Side-chain substitutions in a minibinder against an IPExxxVDY family protein

The site on this IPExxxVDY family protein, from a Flavobacteriaceae bacterium, posed a problem of mixed chemistry. Aromatic rings and a methionine lay beside arginines, polar amides and accessible backbone groups, so a binder had to cover greasy surface without stranding the polar groups around it. The structures and binding outcomes described here were all computed, and none rests on a measured affinity.

Target sequence, possibly a single domain of the protein: MGQKIYHLEVEEYPVEEYWMAVHSPVEAHQIAFYINQHSSILLKRSQKDLENIRKQGPFQLFEWEDLYTDTKCLLLSNKTIEEKSSPLSKNGTLFELPERNEVSLFTEFKQTDFFIKSTENTLLTTLQNKLRKWPLISMCYRISLEKISSQSNQILE

Starting minibinder, 65 residues: MSERERERERDREWEEEEARYLRRWYREALERDARSGDPELRRARREFLEGMREYFERVLGIRVR

The starting model met the target with two helices. From the first, Trp14 lay against target Arg142, while Glu18 hydrogen-bonded to target Gln128 and formed a salt bridge with target Arg132. Binder Tyr21, Leu22 and Trp25 covered the strand carrying target Met139 and Tyr141. From the second helix, Met52, Tyr55, Phe56, Val59 and Leu60 spread over that strand and the target loop containing Phe109 and Gln111. Every substitution below was in the binder, and each mutant was compared with the parent, meaning the best design up to that point.

Met1Gln left predicted binding essentially unchanged. Neither methionine nor the more polar glutamine held a lasting contact with the target from this terminal loop position. The parent was kept.

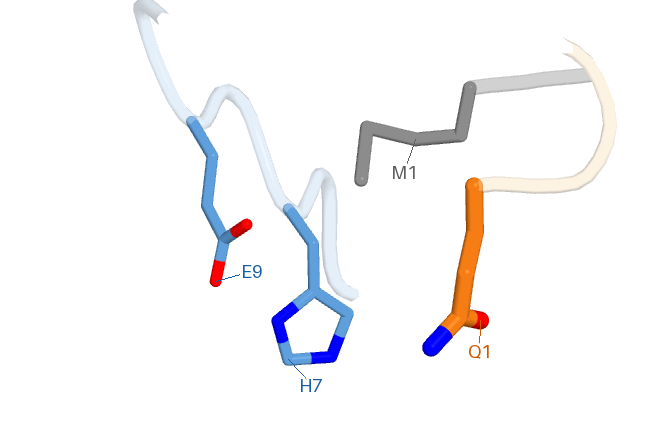
Met1Gln is shown near target His7 and Glu9, with the old side chain gray, the new one orange and target residues blue, as in all the close-ups. Dashes in these pictures mark polar contacts in a single prediction; the text counts only contacts that most of the models share.

Arg4Ser ranked about level with the parent. It removed a positive charge near the start of the first helix, but neither side chain engaged the target consistently. The substitution was not retained.

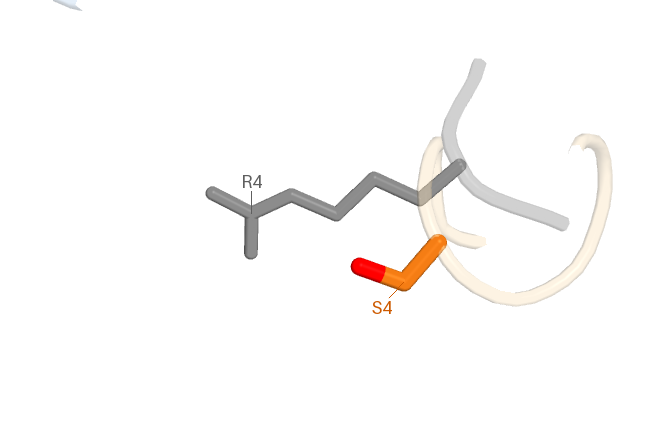
Arg4Ser is shown with the old binder superimposed on the new pose and no target residue near enough to draw.

Glu15Arg, Glu18Leu, Leu22Phe and Trp25Gln together were predicted to weaken binding, and the mutant was dropped. It could not be placed reliably on the target, so only the old contacts offered clues. Leucine could not reproduce the bonds from binder Glu18 to target Gln128 and Arg132. Glutamine lacked the indole with which Trp25 had covered target Met139 and hydrogen-bonded to the Ser138 backbone. Either loss might have mattered, as might the reversed charge near target Ser144 or the added bulk against target Tyr141.

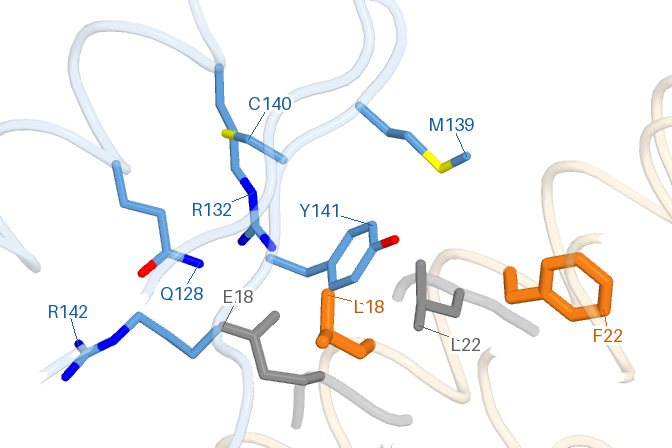
Glu18Leu and Leu22Phe are overlaid on the earlier design's pose, with target Gln128, Arg132 and Met139 through Arg142.

With Tyr55Phe, the modelled interaction got weaker. The second-helix tyrosine had rested on target Phe109 and Gln111 and hydrogen-bonded to target Thr112 and Tyr141. Phenylalanine kept the ring without the hydroxyl, which suggested that a ring here was a poor fit unless it also satisfied those polar neighbors. The mutant's pose was too uncertain to check this, and the parent stood.

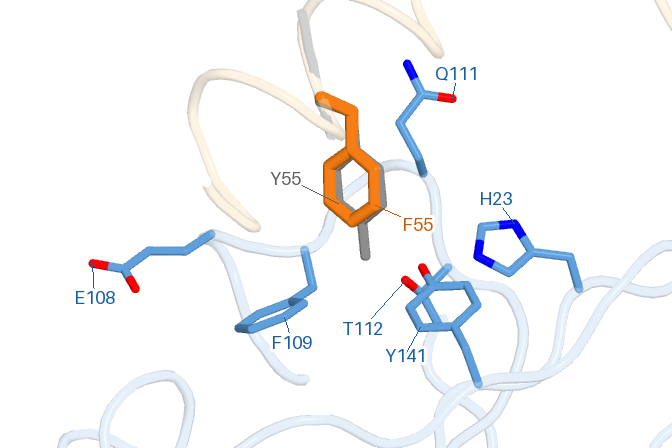
Tyr55Phe is shown among target His23, Phe109, Gln111, Thr112 and Tyr141.

Leu22Ile was computed to be favorable. Both isomers lay against target Tyr141 from the first helix, and the neighboring binder Tyr21 now reached that ring too. Moving the branch closer to the backbone may have improved the local fit, although so small a contact change was only a tentative explanation. This mutant became the parent.

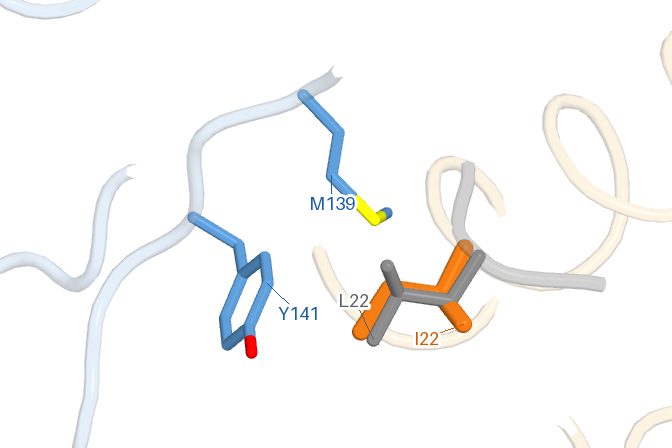
Leu22Ile is shown beside target Met139 and Tyr141.

The combination of Arg4Ala, Trp14Tyr, Tyr21Leu and Leu60Phe ranked far lower and gave no dependable binding geometry. In the parent, Arg4 had no lasting contact, Trp14 lay on target Arg142 and Ser144, Tyr21 spanned target Arg132, Met139 and Tyr141, and Leu60 touched that same tyrosine. Three contacting side chains had been reshaped at once, so none could be singled out. All four substitutions were discarded.

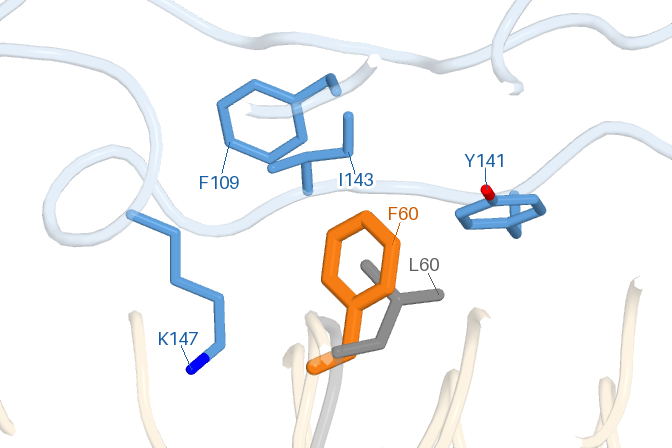
Leu60Phe is shown with target Phe109, Tyr141, Ile143 and Lys147.

Glu3Arg made no appreciable difference to predicted binding. The glutamate, early in the first helix, had no stable partner, and arginine only grazed target Glu11 and Tyr13. Opposite charges that meet so fleetingly probably contribute little. The parent remained.

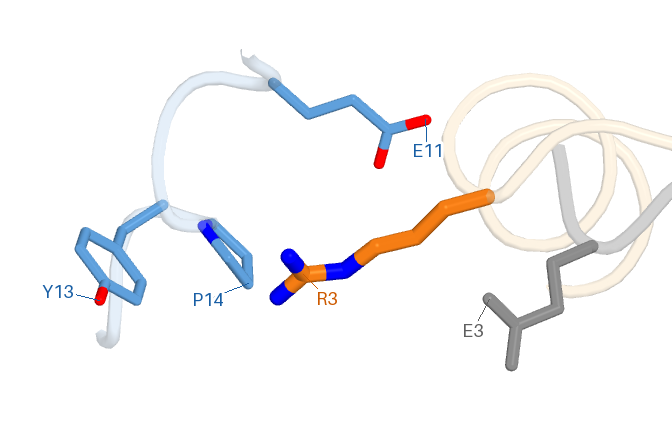
Glu3Arg is shown near target Glu11, Tyr13 and Pro14.

Phe56Arg was predicted to weaken binding severely. The second-helix phenylalanine had rested on target Met139, a natural pairing of an aromatic ring with a polarizable, nonpolar side chain. No trustworthy pose emerged for the mutant, but the likely cost was exchanging that packing for a charge that is hard to bury. Phe56 was kept.

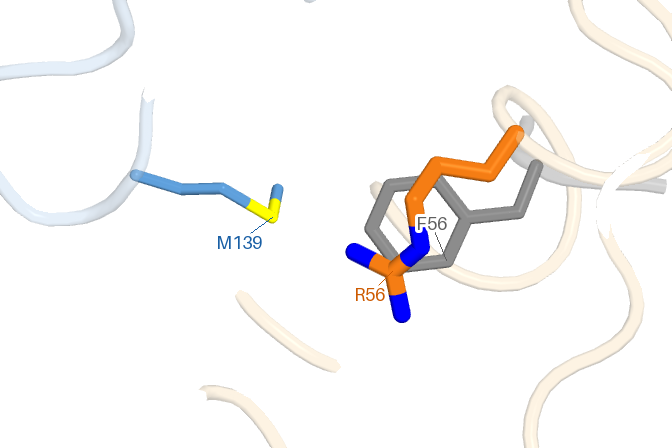
Phe56Arg is shown beside target Met139.

The modelled interaction also became much weaker with Tyr21Met, which left the binder's placement uncertain. Tyrosine had offered a broad, rigid face to target Arg132, Met139 and Tyr141, and a flexible methionine presumably could not substitute for it. This single substitution made Tyr21Leu a plausible contributor to the earlier drop, without proving it. Tyr21 stayed.

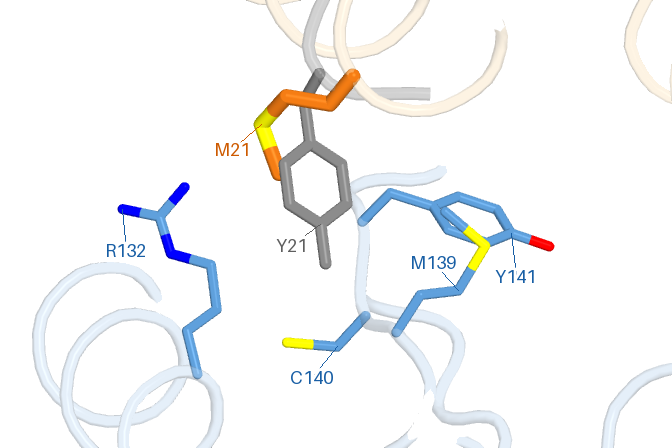
Tyr21Met is shown with target Arg132, Met139, Cys140 and Tyr141.

Glu18Gln, Ala19Leu, Tyr21Trp and Leu49Arg were computed to be strongly unfavorable as a set, again without a credible pose. Binder Ala19 and Leu49 had made no sustained target contact. Glu18, however, had bonded to target Gln128, Arg132 and the Arg142 backbone, and neutral glutamine could not keep the salt bridge. Tryptophan may also have been too bulky for the space Tyr21 filled. These possibilities could not be separated, and the parent was unchanged.

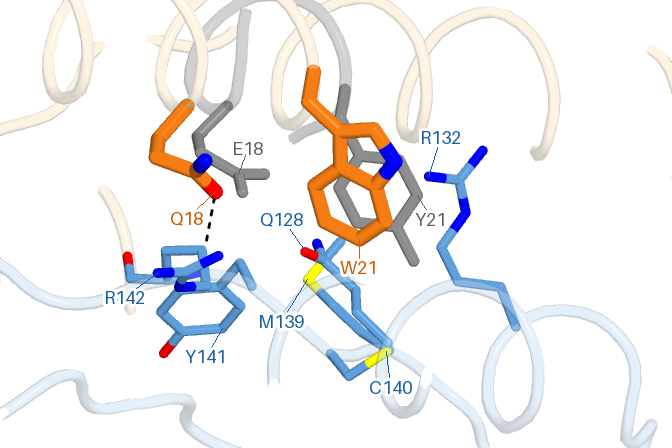
Glu18Gln and Tyr21Trp are shown with target Gln128, Arg132 and Met139 through Arg142.

Trp14Met with Tyr55Leu was predicted to strengthen binding. Methionine preserved the contact with target Arg142, though not with Ser144. Leucine still lay on target Phe109 and Gln111 but gave up the tyrosine's contact with target His23 and its hydrogen bonds. Elsewhere, the binder's Gly51 backbone bonded to target Gln111, Phe56 reached target Tyr141, and Arg4 met target Glu12.

The smaller side chains may have let the helices settle more closely, but neither could be credited alone. The hydroxyl at binder position 55 was evidently dispensable in this setting: perhaps a compact leucine avoided the mismatch of a bare phenyl ring beside polar groups. Both substitutions entered the parent.

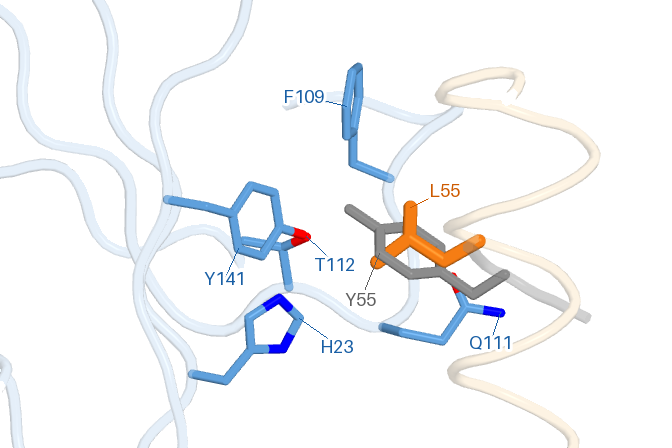
Tyr55Leu is shown among target His23, Phe109, Gln111, Thr112 and Tyr141.

Glu3Arg, repeated on this new parent, ranked about the same. Where glutamate had made no persistent contact, arginine merely brushed target Glu9, a different partner from before. It was not carried forward.

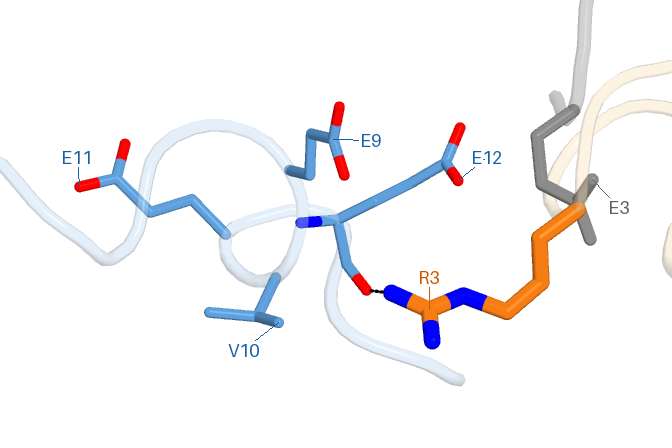
Glu3Arg is shown near target Glu9, Val10, Glu11 and Glu12.

Glu3Asp with Leu60Met ranked much lower. Neither acid at binder position 3 engaged the target. At the end of the second helix, methionine kept leucine's contact with target Tyr141 and added Ile143, while binder Tyr21 lost touch with Tyr141. Position 60 was the likelier suspect because it lay in the interface, but the contacts did not explain so large a drop. The pair was discarded.

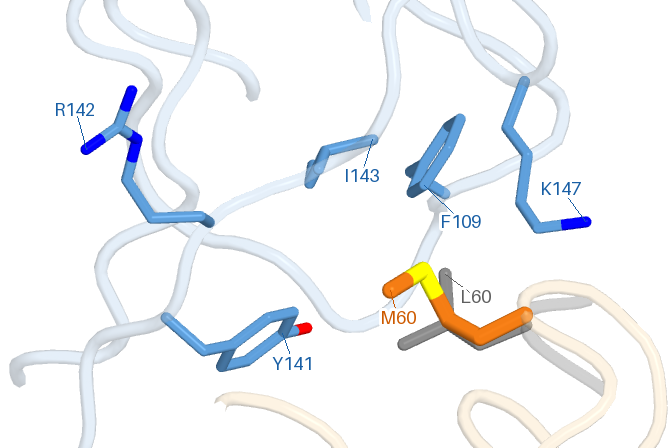
Leu60Met is shown with target Phe109, Tyr141, Arg142, Ile143 and Lys147.

The modelled interaction got stronger with Glu7Arg. The first-helix glutamate had only skimmed target Pro14 and Val15. Arginine hydrogen-bonded to the backbone of target Val15 and Glu17 and lay against target Tyr18 and Leu145. Its long stem and hydrogen-donating tip probably suited a loop offering backbone carbonyls beside nonpolar surface.

Binder Glu3 also gained contact with target Pro14, and binder Asp11 with target Ser144. Binder Glu15 exchanged an uncomfortable proximity to target Glu146 for a salt bridge with Lys147. Tyr21 lost its contact with target Tyr141 here too, so that contact alone did not decide the ranking. This mutant became the parent.

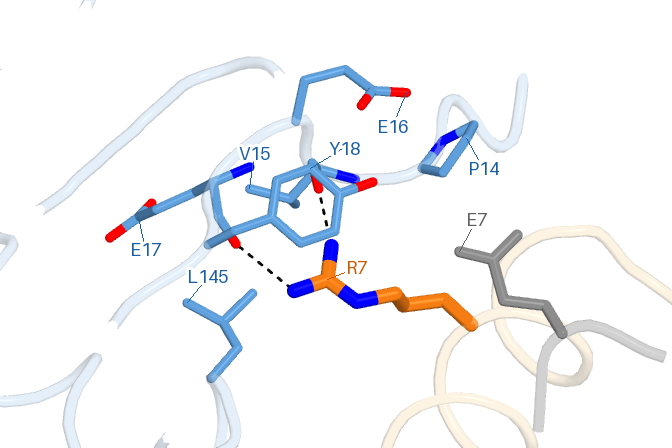
Glu7Arg is shown with target Pro14 through Tyr18 and Leu145.

Glu3Arg, Arg24Glu, Asp33Asn and Phe48Lys together ranked higher. Arg3 lay on target Tyr13 as well as Pro14, and Lys48 lightly touched target Gln111, where phenylalanine had made no stable contact. Binder positions 24 and 33 had no regular target partner before or after. Binder Tyr21 regained target Tyr141 and hydrogen-bonded to the Cys140 backbone, while the bond from binder Gly51 to target Gln111 disappeared. Glu3Arg alone had been neutral on earlier parents, so the gain could not be assigned to it. All four were carried forward.

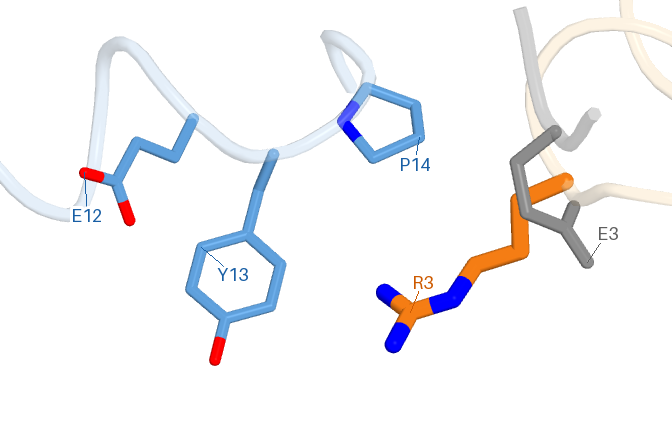
Glu3Arg is shown beside target Glu12, Tyr13 and Pro14.

Arg7Phe, Arg10His, Lys48Met and Leu60Phe were jointly predicted to weaken binding sharply. Phe7 touched target Pro14 and Tyr18 but could not make arginine's backbone hydrogen bonds. His10 bonded to target Asn121, which Arg10 had only grazed, and Met48 lost the faint contact with target Gln111. Phe60 extended beyond target Tyr141 to Phe109, Ile143 and Lys147. Meanwhile binder Arg3 left target Pro14, and Tyr21 left target Cys140 and Tyr141. The new contacts apparently did not offset the losses, though no single cause was isolated. The parent was retained.

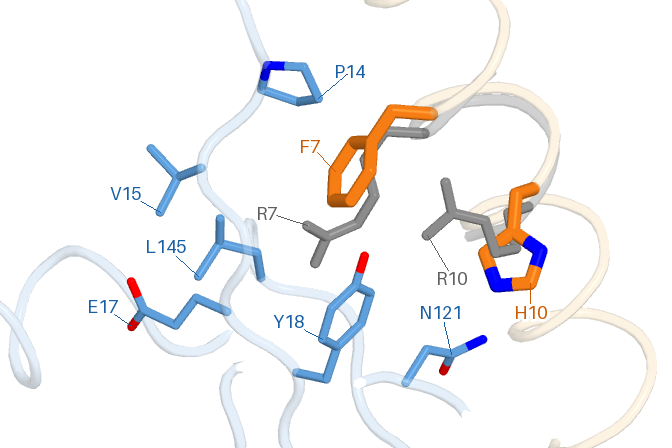
Arg7Phe and Arg10His are shown with target Pro14, Val15, Glu17, Tyr18, Asn121 and Leu145.

That parent was the best design overall. It ranked far above the start and had a confidently modelled interface, carrying Glu3Arg, Glu7Arg, Trp14Met, Leu22Ile, Arg24Glu, Asp33Asn, Phe48Lys and Tyr55Leu.

Final sequence: MSRRERRRERDREMEEEEARYIREWYREALERNARSGDPELRRARREKLEGMRELFERVLGIRVR

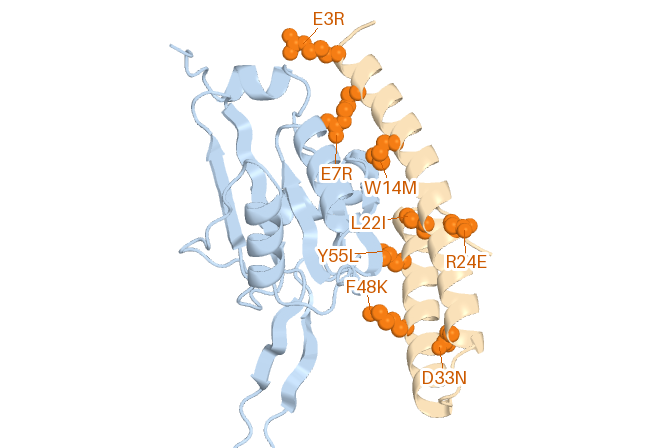
The final complex is shown with the target pale blue, the binder pale orange and side chains that differ from the start as orange spheres.

Taken together, the predictions favored a nonpolar cover over target Met139 and Tyr141, built from binder Tyr21, Ile22, Trp25, Phe56 and Leu60. Single substitutions supported tyrosine over methionine at 21, isoleucine over leucine at 22, and phenylalanine over arginine at 56. Binder Leu55 and Val59 extended this surface to target Phe109, and Met14 lay on target Arg142, although Met14 and Leu55 were tested only as a pair.

Around that core, the predictions favored arginine at binder position 7, donating hydrogen bonds to the backbone of the target loop. They also favored keeping the binder's Glu18 against target Gln128 and Arg132, and its Glu15 near target Lys147, though neither was varied alone. The models argued against charge at binder position 56, phenylalanine at 55 and replacement of Tyr21. Every mutant that replaced Leu60 with a longer or bulkier residue ranked far lower, always alongside other changes. Isolated substitutions at binder positions 1, 3 and 4 offered little predicted benefit.